# Reading a nanobody interface on dihydroxyacetone kinase

The target is dihydroxyacetone kinase from Pararhizobium antarcticum, possibly just one domain of it. The site is a patch of helical surface and the loops beside it, and the binder is a 117-residue nanobody.

Target sequence: MPVLVRIGPVIAACCADIARHADRLNRLDGAIGDGDHGTNMQRGCEALLAESQRLEALPLAQSLAEAGRILVMTIGGAAGPLYGTLLMELGRAMSETSGTDDFPTAFAHAVNAVARRGKSGTGDKTLLDVLFPLSDLLAADNKFETTPAKVAALAEMTVAMRARRGRASFLGERSIGHMDPGAASCALLVAAVCREINGGRRA

Starting nanobody: EVQLVESGGGLVQPGGSLRLSCAASGGTSSTSSSGWFRQAPGKEREFVAAIILSIGVTAYADSVKGRFTISADNSKNTAYLQMNSLKPEDTAVYYCAKVRPSGRVDWGQGTLVTVSS

This is the structural model for those sequences.
């Protein structure tokens, strides 16, 4: 997060969007999985909200790492470790740069860590199908204010993919035709973060 | 009914290049993104590349990044895959996919690419 943004309001915005769309995320997950992705994400959101004041009192890099640990413990399913790894590694990468590195570089490091944890890459029908192109967009100097629309479109690409990871992989070709719920939740979270960075854009 | 027609496949030596095309016909259908997938003999179909037409964002499988380039010509409703530095492991049937704003996916019939010395 390259601008001065308080993590508390960001957590609140992300969790509001997850709660608003939890039923949709469950329906997407029901098509290729257990039908609980929205519920799992809400559980992580509730845990982050309960810790929001404590997290806000920490330096940003440290608060991201701690938020990641909370998500590992609370989201459940395959998404917990992946979202947790993203935030922990982003926090680590930001602290290691000592204030001279840019955010796109730290984000790319975190996304690669998620890929290693999930043993997955672009095309495997996961949240990485949003994160990798997002990392490329940020590196190419694209603006945060246009990122929400771009990210929403990236989640749609997962419709054509065959799932190669997780429970959906057991469906084989039957997973094709359904949007990946992890990509969908990732798009929602990125959009919420971008809105808060841009000053809480008018609704 | 939208029909996708792939072209440009063939036999090429290692290190060579091919350009695949995917044209849509048979009606008026908007496309939100176009993609290429491939299936080698005895293997599962795998993702190769995609482009989101509204914003020009591209994505590539690790095995082809730096060698393949996806592009589109919206005036012709056509997507392209430029394949450079081809290797024997690129041998496969290549399928075009187009995703509609509704989320429905249209598939082509496939075009064979053989990379052999």
């Amino acid at each position: 997060m390259p601008v001065l943004v308080r993590i508390g309001p960001v957590i609140a915005a992300c969790c509001a969007d997850i709660a608003r769309h939890a039923d949709r995320l469950n329906r997407l997950d029901g098509a290729i999985g257990d039908g609980d992705h929205g519920t799992n994400m809400q559980r992580g959101c509730e845990a982050l909200l309960a810790e929001s004041q404590r997290l806000e009192a920490l330096p940003l890099a440290q608060s991201l790492a701690e938020a990641g640990r909370i998500l590992v413990m609370t989201i459940g399913g395959a998404a917990g470790p992946l979202y947790g790894t993203l935030l922990m590694e982003l926090g680590r990468a930001m602290s290691e740069t000592s204030g001279t590195d840019d955010f796109p570089t730290a984000f790319a490091h975190a996304v690669n860590a998620v890929a290693r944890r999930g043993k997955s890459g672009t095309g495997d029908k996961t949240l990485l199908d949003v994160l990798f192109p997002l990392s490329d967009l940020l590196a190419a100097d694209n603006k945060f204010e246009t990122t929400p629309a771009k990210v929403a479109a990236l989640a749609e690409m997962t419709v054509a993919m065959r799932a190669r990871r997780g429970r959906a992989s057991f469906l084989g070709e039957r997973s094709i035709g359904h949007m990946d719920p992890g990509a969908a939740s990732c798009a929602l979270l990125v959009a919420a973060v971008c809105r808060e960075i841009n000053g809480g854009r008018r609704a | 009914e939208v029909q996708l027609v792939e072209s440009g496949g063939g036999l090429v030596q290692p290190g060579g290049s091919l350009r695949l095309s995917c044209a849509a016909s048979g009606g008026t259908s908007s496309t939100s993104s176009s993609g290429w997938f491939r299936q080698a003999p005895g293997k599962e179909r795998e993702f190769v590349a995609a482009i989101i037409l509204s914003i020009g964002v591209t994505a590539y499988a690790d095995s082809v990044k730096g060698r393949f380039t996806i592009s589109a010509d919206n005036s012709k409703n056509t997507a392209y895959l430029q394949m450079n530095s081809l290797k024997p492991e690129d041998t496969a049937v290549y399928y075009c996919a187009k995703v509609r704003p509704s989320g429905r996916v249209d598939w082509g019939q496939g075009t064979l690419v053989t990379v052999s010395s």

Every structure and outcome here is a computational prediction about the interface, not a measurement. Numbering runs sequentially along each chain rather than following an antibody scheme, and all changes are in the binder.

## 1. S102R, G103F, V105M

Should the binder carry S102R, G103F and V105M, its predicted affinity will hold roughly steady. These changes enlarge three CDR3 residues, but neither this variant nor the starting design settles into a reliable pose, so there are no contacts to compare. The start remains the best design so far.

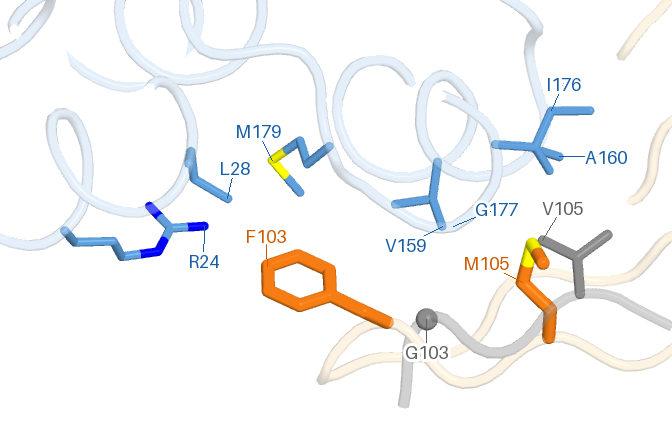
V105M and G103F near target Val159, Ala160 and Ile176, with old side chains gray, new ones orange and target residues blue. These views use one predicted model apiece and draw its polar contacts as dashes; a bond that most other predictions lack is treated as absent in the text.

## 2. I55T, V105Y

When I55T and V105Y are applied, predicted binding weakens. CDR2 gains a small polar residue and CDR3 a large aromatic one. The pose stays uncertain, so contacts cannot explain the drop, and both changes are discarded.

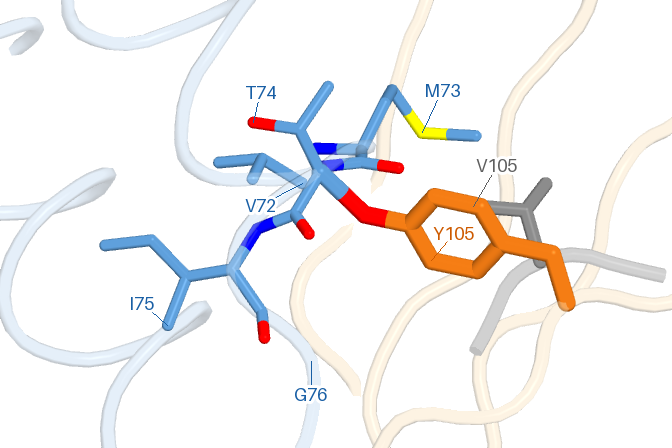
V105Y near target Val72 to Gly76, with the old binder laid onto the new pose.

## 3. T31D, I55V

For T31D with I55V, the prediction is a greatly improved binder. A defined pose appears, with CDR2's Val55 resting against target Ala149 and Lys150, while Asp31 in CDR1 makes no consistent contact. Valine's compact side chain plausibly suits this helix surface, though the two changes cannot be separated. Both carry forward.

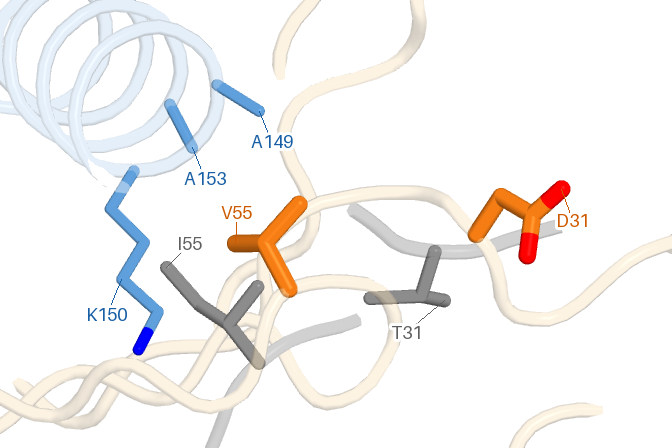
I55V and T31D, shown with target Ala149, Lys150 and Ala153.

## 4. S34G, R100K, V105G

The S34G, R100K, V105G variant is predicted to bind worse. Glycine at binder position 105 gives up valine's packing on target Val159 and Ala160, and Gly34 loses a faint contact with target Met157. Binder Lys100, like the arginine before it, only skims the surface.

In the framework, Phe37 loses target Met157 and Met161, and Phe47 loses target Thr122. New contacts from binder Arg45 to target Arg162 and binder Ile52 to target Met157 apparently do not make up for the lost packing.

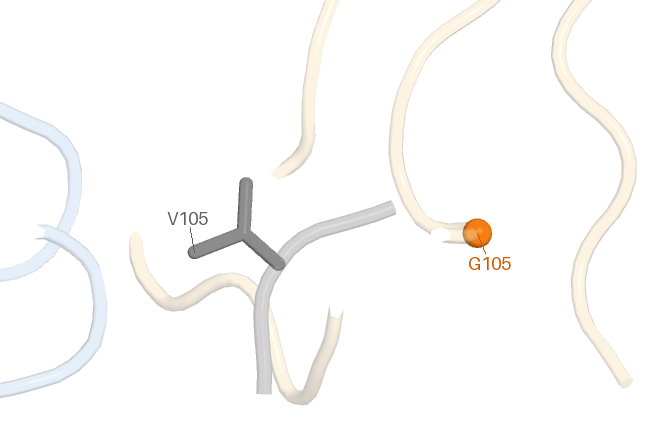
V105G, with the old binder laid onto the new pose and no target residue close enough to draw.

## 5. T58K, V99P, G103K

The predicted verdict on T58K, V99P and G103K is much worse binding. Binder Val99 lies against target Met157 and Val159, whereas proline keeps only Met157 and may also distort CDR3. Binder Lys103 loses glycine's light contacts with target Val159 and Gly177, and binder Phe37 leaves target Met157. Position 58 of the binder grazes target Pro133 either way.

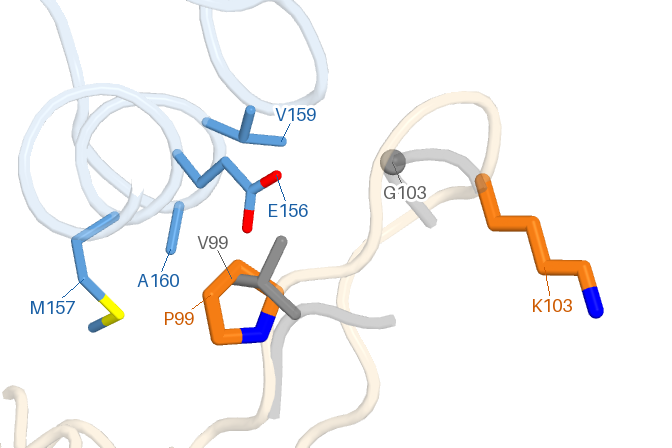
V99P and G103K beside target Glu156, Met157, Val159 and Ala160.

## 6. V57F, R100K

Per the model, binding after V57F and R100K moves sharply downward. The pose is no longer reliable. Binder Val57 normally nestles against target Lys150 and Leu154, where a phenyl ring may be too bulky. R100K retains a pose in variant 4, which makes V57F the likelier cause.

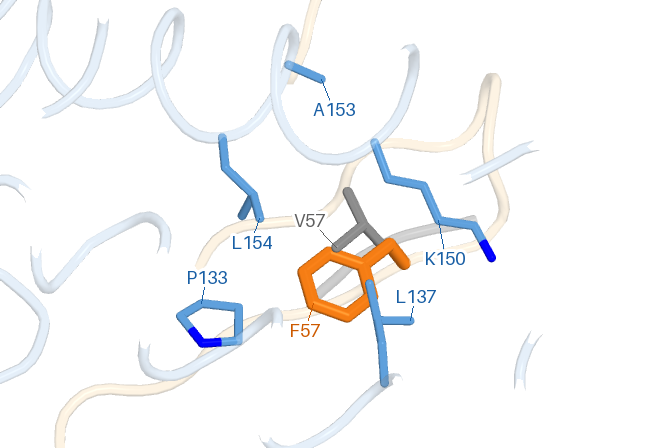
V57F among target Pro133, Leu137, Lys150, Ala153 and Leu154.

## 7. V55M, A59R

With V55M and A59R, predicted affinity falls steeply. Again no dependable pose emerges. Both changes put long side chains where short ones pack: binder Val55 on target Ala149 and Lys150, and binder Ala59 on target Pro133. Crowding at either position is a reasonable guess.

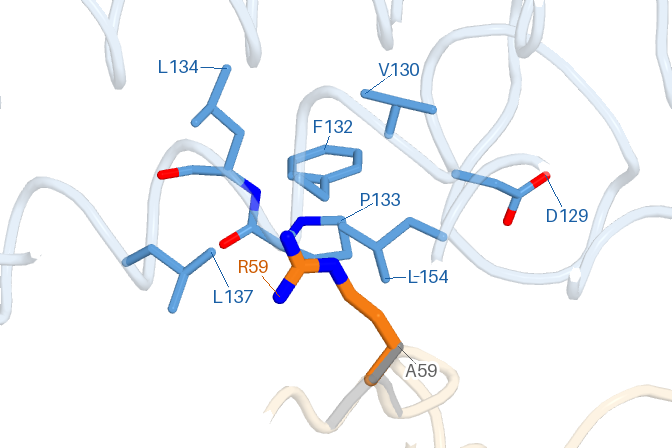
A59R near target Pro133, Leu137 and Leu154, with the variant laid onto the earlier design's pose.

## 8. S32D, V99T, R104Q

When S32D, V99T and R104Q are applied, binding is expected to strengthen. Threonine has valine's branched shape, and at binder position 99 it keeps target Val159 while releasing Met157. Binder Ile52 picks up that methionine, although binder Phe37 loses target Met157 and Met161, and binder Ala59 stops packing on target Pro133.

Binder positions 32 and 104 make no lasting contact before or after. The binder becomes more negative, but the contacts do not really explain the gain. All three changes join the best design so far.

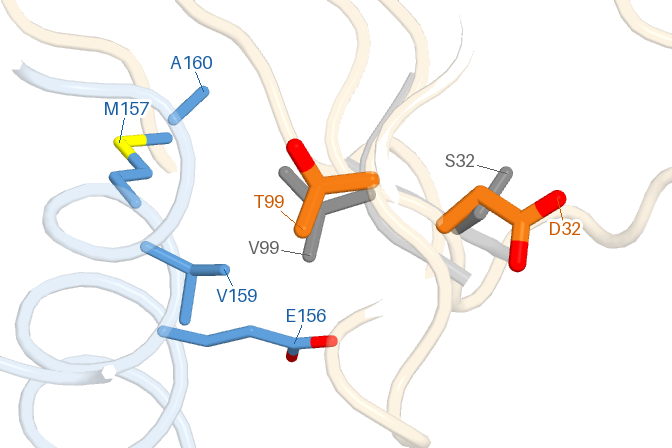
V99T and S32D, shown with target Glu156, Met157, Val159 and Ala160.

## 9. S33R, V57I, P101L

S33R, V57I and P101L yield what is predicted to be a badly impaired binder. The contacts look attractive: binder Arg33 trades a light touch on target Met157 for a salt bridge to Glu156, and binder Ile57 reaches target Leu137 as well as Leu154. The visible loss is minor, as binder Leu101 no longer brushes target Glu156.

Removing proline may loosen CDR3, or the larger side chains may fit awkwardly. Either way, extra contacts do not guarantee a better prediction.

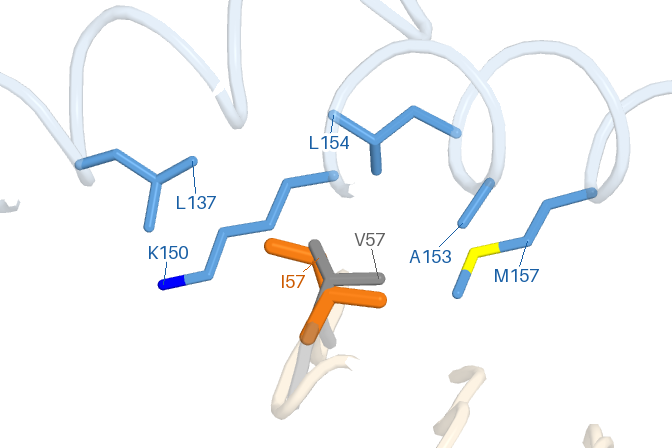
V57I near target Leu137, Lys150, Leu154 and Met157.

## 10. D31S, P101D, G103A

The D31S, P101D, G103A variant is expected to bind far worse. Binder Asp101 replaces proline at the edge of target Glu156, where like charges could repel. Binder Ala103 still grazes target Gly177 but loses Val159, and position 31 of the binder stays out of contact. Replacing both a proline and a glycine could also disturb the shape of CDR3.

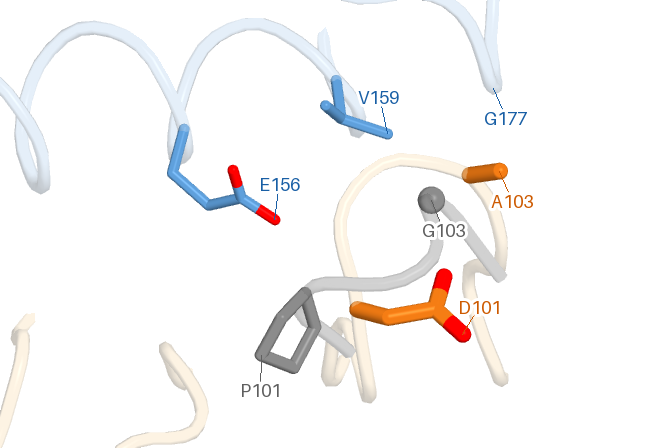
G103A and P101D near target Glu156, Val159 and Gly177.

## 11. S33N, V57D

For S33N with V57D, the computed verdict is severely worsened binding. The pose becomes uncertain. Binder Ser33 only brushes target Met157, whereas binder Val57 packs on target Leu154. Placing a carboxylate against that leucine is probably costly, though S33N may contribute.

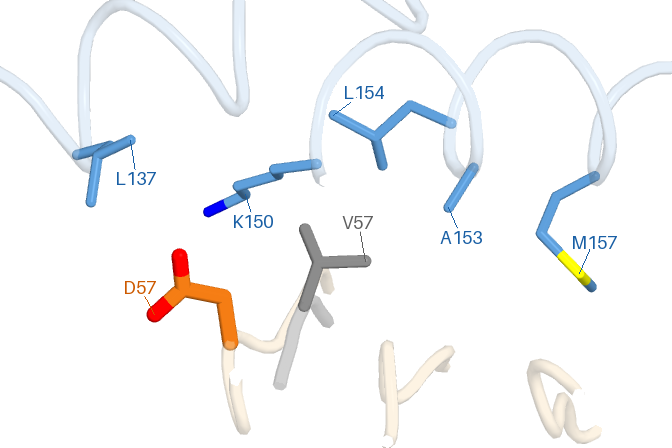
V57D among target Leu137, Lys150, Ala153, Leu154 and Met157.

## 12. D31R, P101Y

Modelled binding moves downward after D31R and P101Y. Binder Arg31 stays clear of the target, and binder Tyr101 skims target Glu156 much as proline does, so the contacts offer no explanation. All three replacements of binder Pro101 accompany a decline, which suggests a role in shaping the loop.

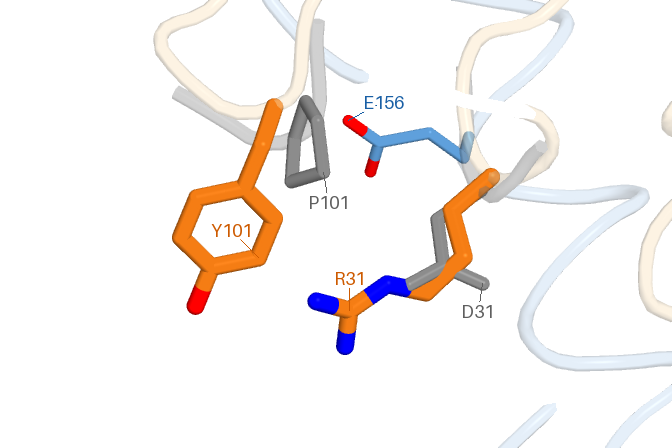
P101Y and D31R, shown with target Glu156.

## 13. I52R, G56D

Should the binder carry I52R and G56D, its affinity is predicted to rise. In CDR2, Arg52 gives up isoleucine's contact with target Met157, keeps the packing on Ala153 and adds a salt bridge to Glu156. Arginine suits this spot, with a hydrocarbon stem for the alanine and a charged tip for the glutamate.

Binder position 56 goes from grazing target Lys150 to making a backbone hydrogen bond with it, and binder Val55 gains one too. These polar links plausibly secure the loop together. Both changes carry forward.

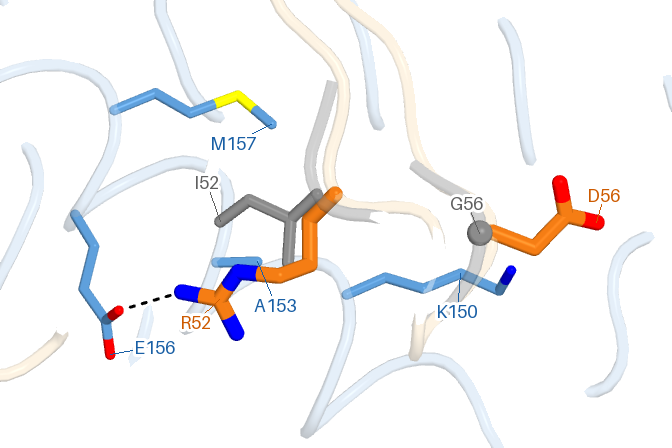
I52R and G56D beside target Lys150, Ala153, Glu156 and Met157.

## 14. S33T, R52K, V55H

When S33T, R52K and V55H are applied, binding is expected to weaken. Binder Lys52 preserves the packing on target Ala153 and the salt bridge to Glu156, and binder Thr33 brushes target Met157 as serine does. Binder His55 packs on target Ala149 and Ala153 but lacks valine's backbone hydrogen bond to Lys150. That missing bond is the most visible suspect.

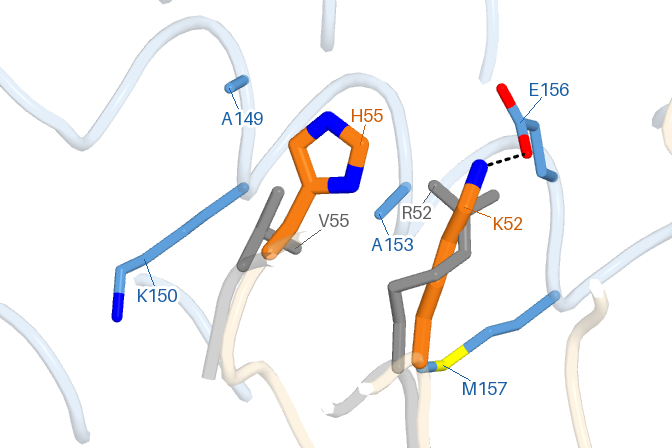
V55H and R52K near target Ala149, Lys150, Ala153 and Glu156.

## 15. A59L, V105A

The A59L, V105A variant is predicted to be a much poorer binder. Where binder Ala59 lightly touches target Pro133, Leu154 and Met157, leucine packs on Thr122, Pro133 and Met157. Binder Ser33, Val55 and Tyr60 gain contacts too.

However, binder Ala105 loses valine's packing on target Ala160 and merely grazes Val159. As in variant 4, shrinking this residue may cost a useful hydrophobic contact, or Leu59 may be crowded.

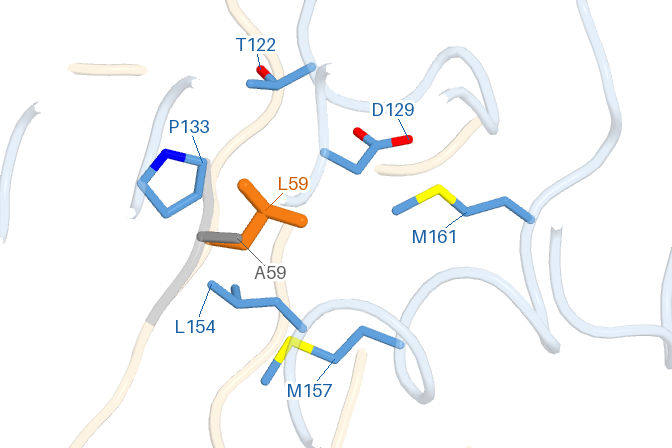
A59L near target Thr122, Pro133, Leu154 and Met157.

## 16. V55A, V57H, G103M

The V55A, V57H, G103M variant is predicted to bind far worse. No reliable pose remains. The changes replace binder Val55, which holds target Ala149 and Lys150, and binder Val57, which rests on target Lys150 and Leu154. They also add bulk where binder Gly103 skims target Val159 and Gly177. Any of the three could be responsible.

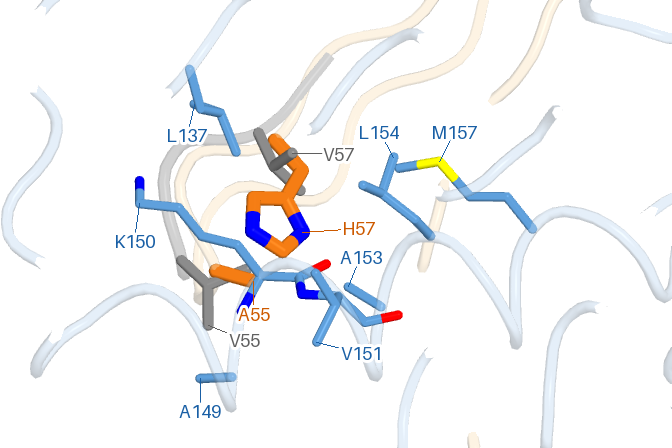
V57H and V55A near target Ala149, Lys150 and Leu154, with the variant laid onto the earlier design's pose.

## The best design and what the target wants

Variant 13 is the best overall, carrying T31D, S32D, I52R, I55V, G56D, V99T and R104Q. Its interface is confidently modelled, and it is predicted to bind far better than the start.

Final sequence: EVQLVESGGGLVQPGGSLRLSCAASGGTSSDDSSGWFRQAPGKEREFVAAIRLSVDVTAYADSVKGRFTISADNSKNTAYLQMNSLKPEDTAVYYCAKTRPSGQVDWGQGTLVTVSS

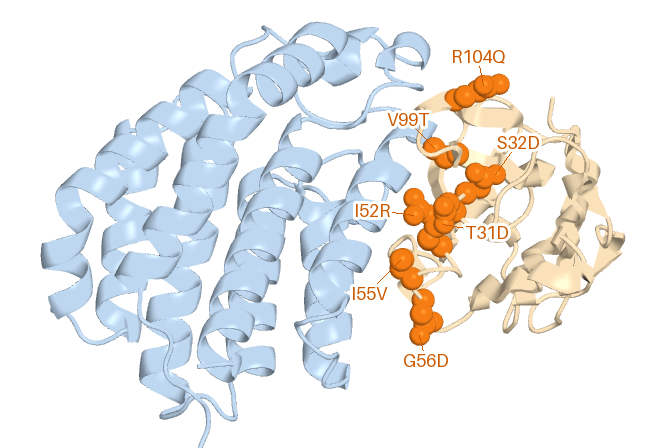
The whole final complex, with the target pale blue, the binder pale orange and side chains that differ from the start as orange spheres.

The predictions favor a CDR2 that combines compact packing with a few polar links. Arg52 covers target Ala153 and pairs with Glu156, while Val55 and Asp56 make backbone hydrogen bonds to target Lys150. Small nonpolar side chains supply the packing: binder Val55 on target Ala149, binder Val57 on target Lys150 and Leu154, and binder Ala50 on target Met157.

In CDR3, they favor small branched residues, with Thr99 on target Val159 and Val105 on target Ala160. The framework, never changed here, adds aromatic packing: Phe37 on target Ala160 and Met161, and Phe47 on target Thr122, Gly123 and Met161. It also supplies salt bridges, from Glu44 to target Arg162 and from Lys65 to target Asp136.

Since every variant combines changes, the cautions about single positions are inferences. In the binder, the predictions argue against replacing Val55 or Val57, enlarging Ala59, shrinking Val105, or disturbing Pro101 and Gly103. They favor keeping this close fit over adding larger side chains for more contacts.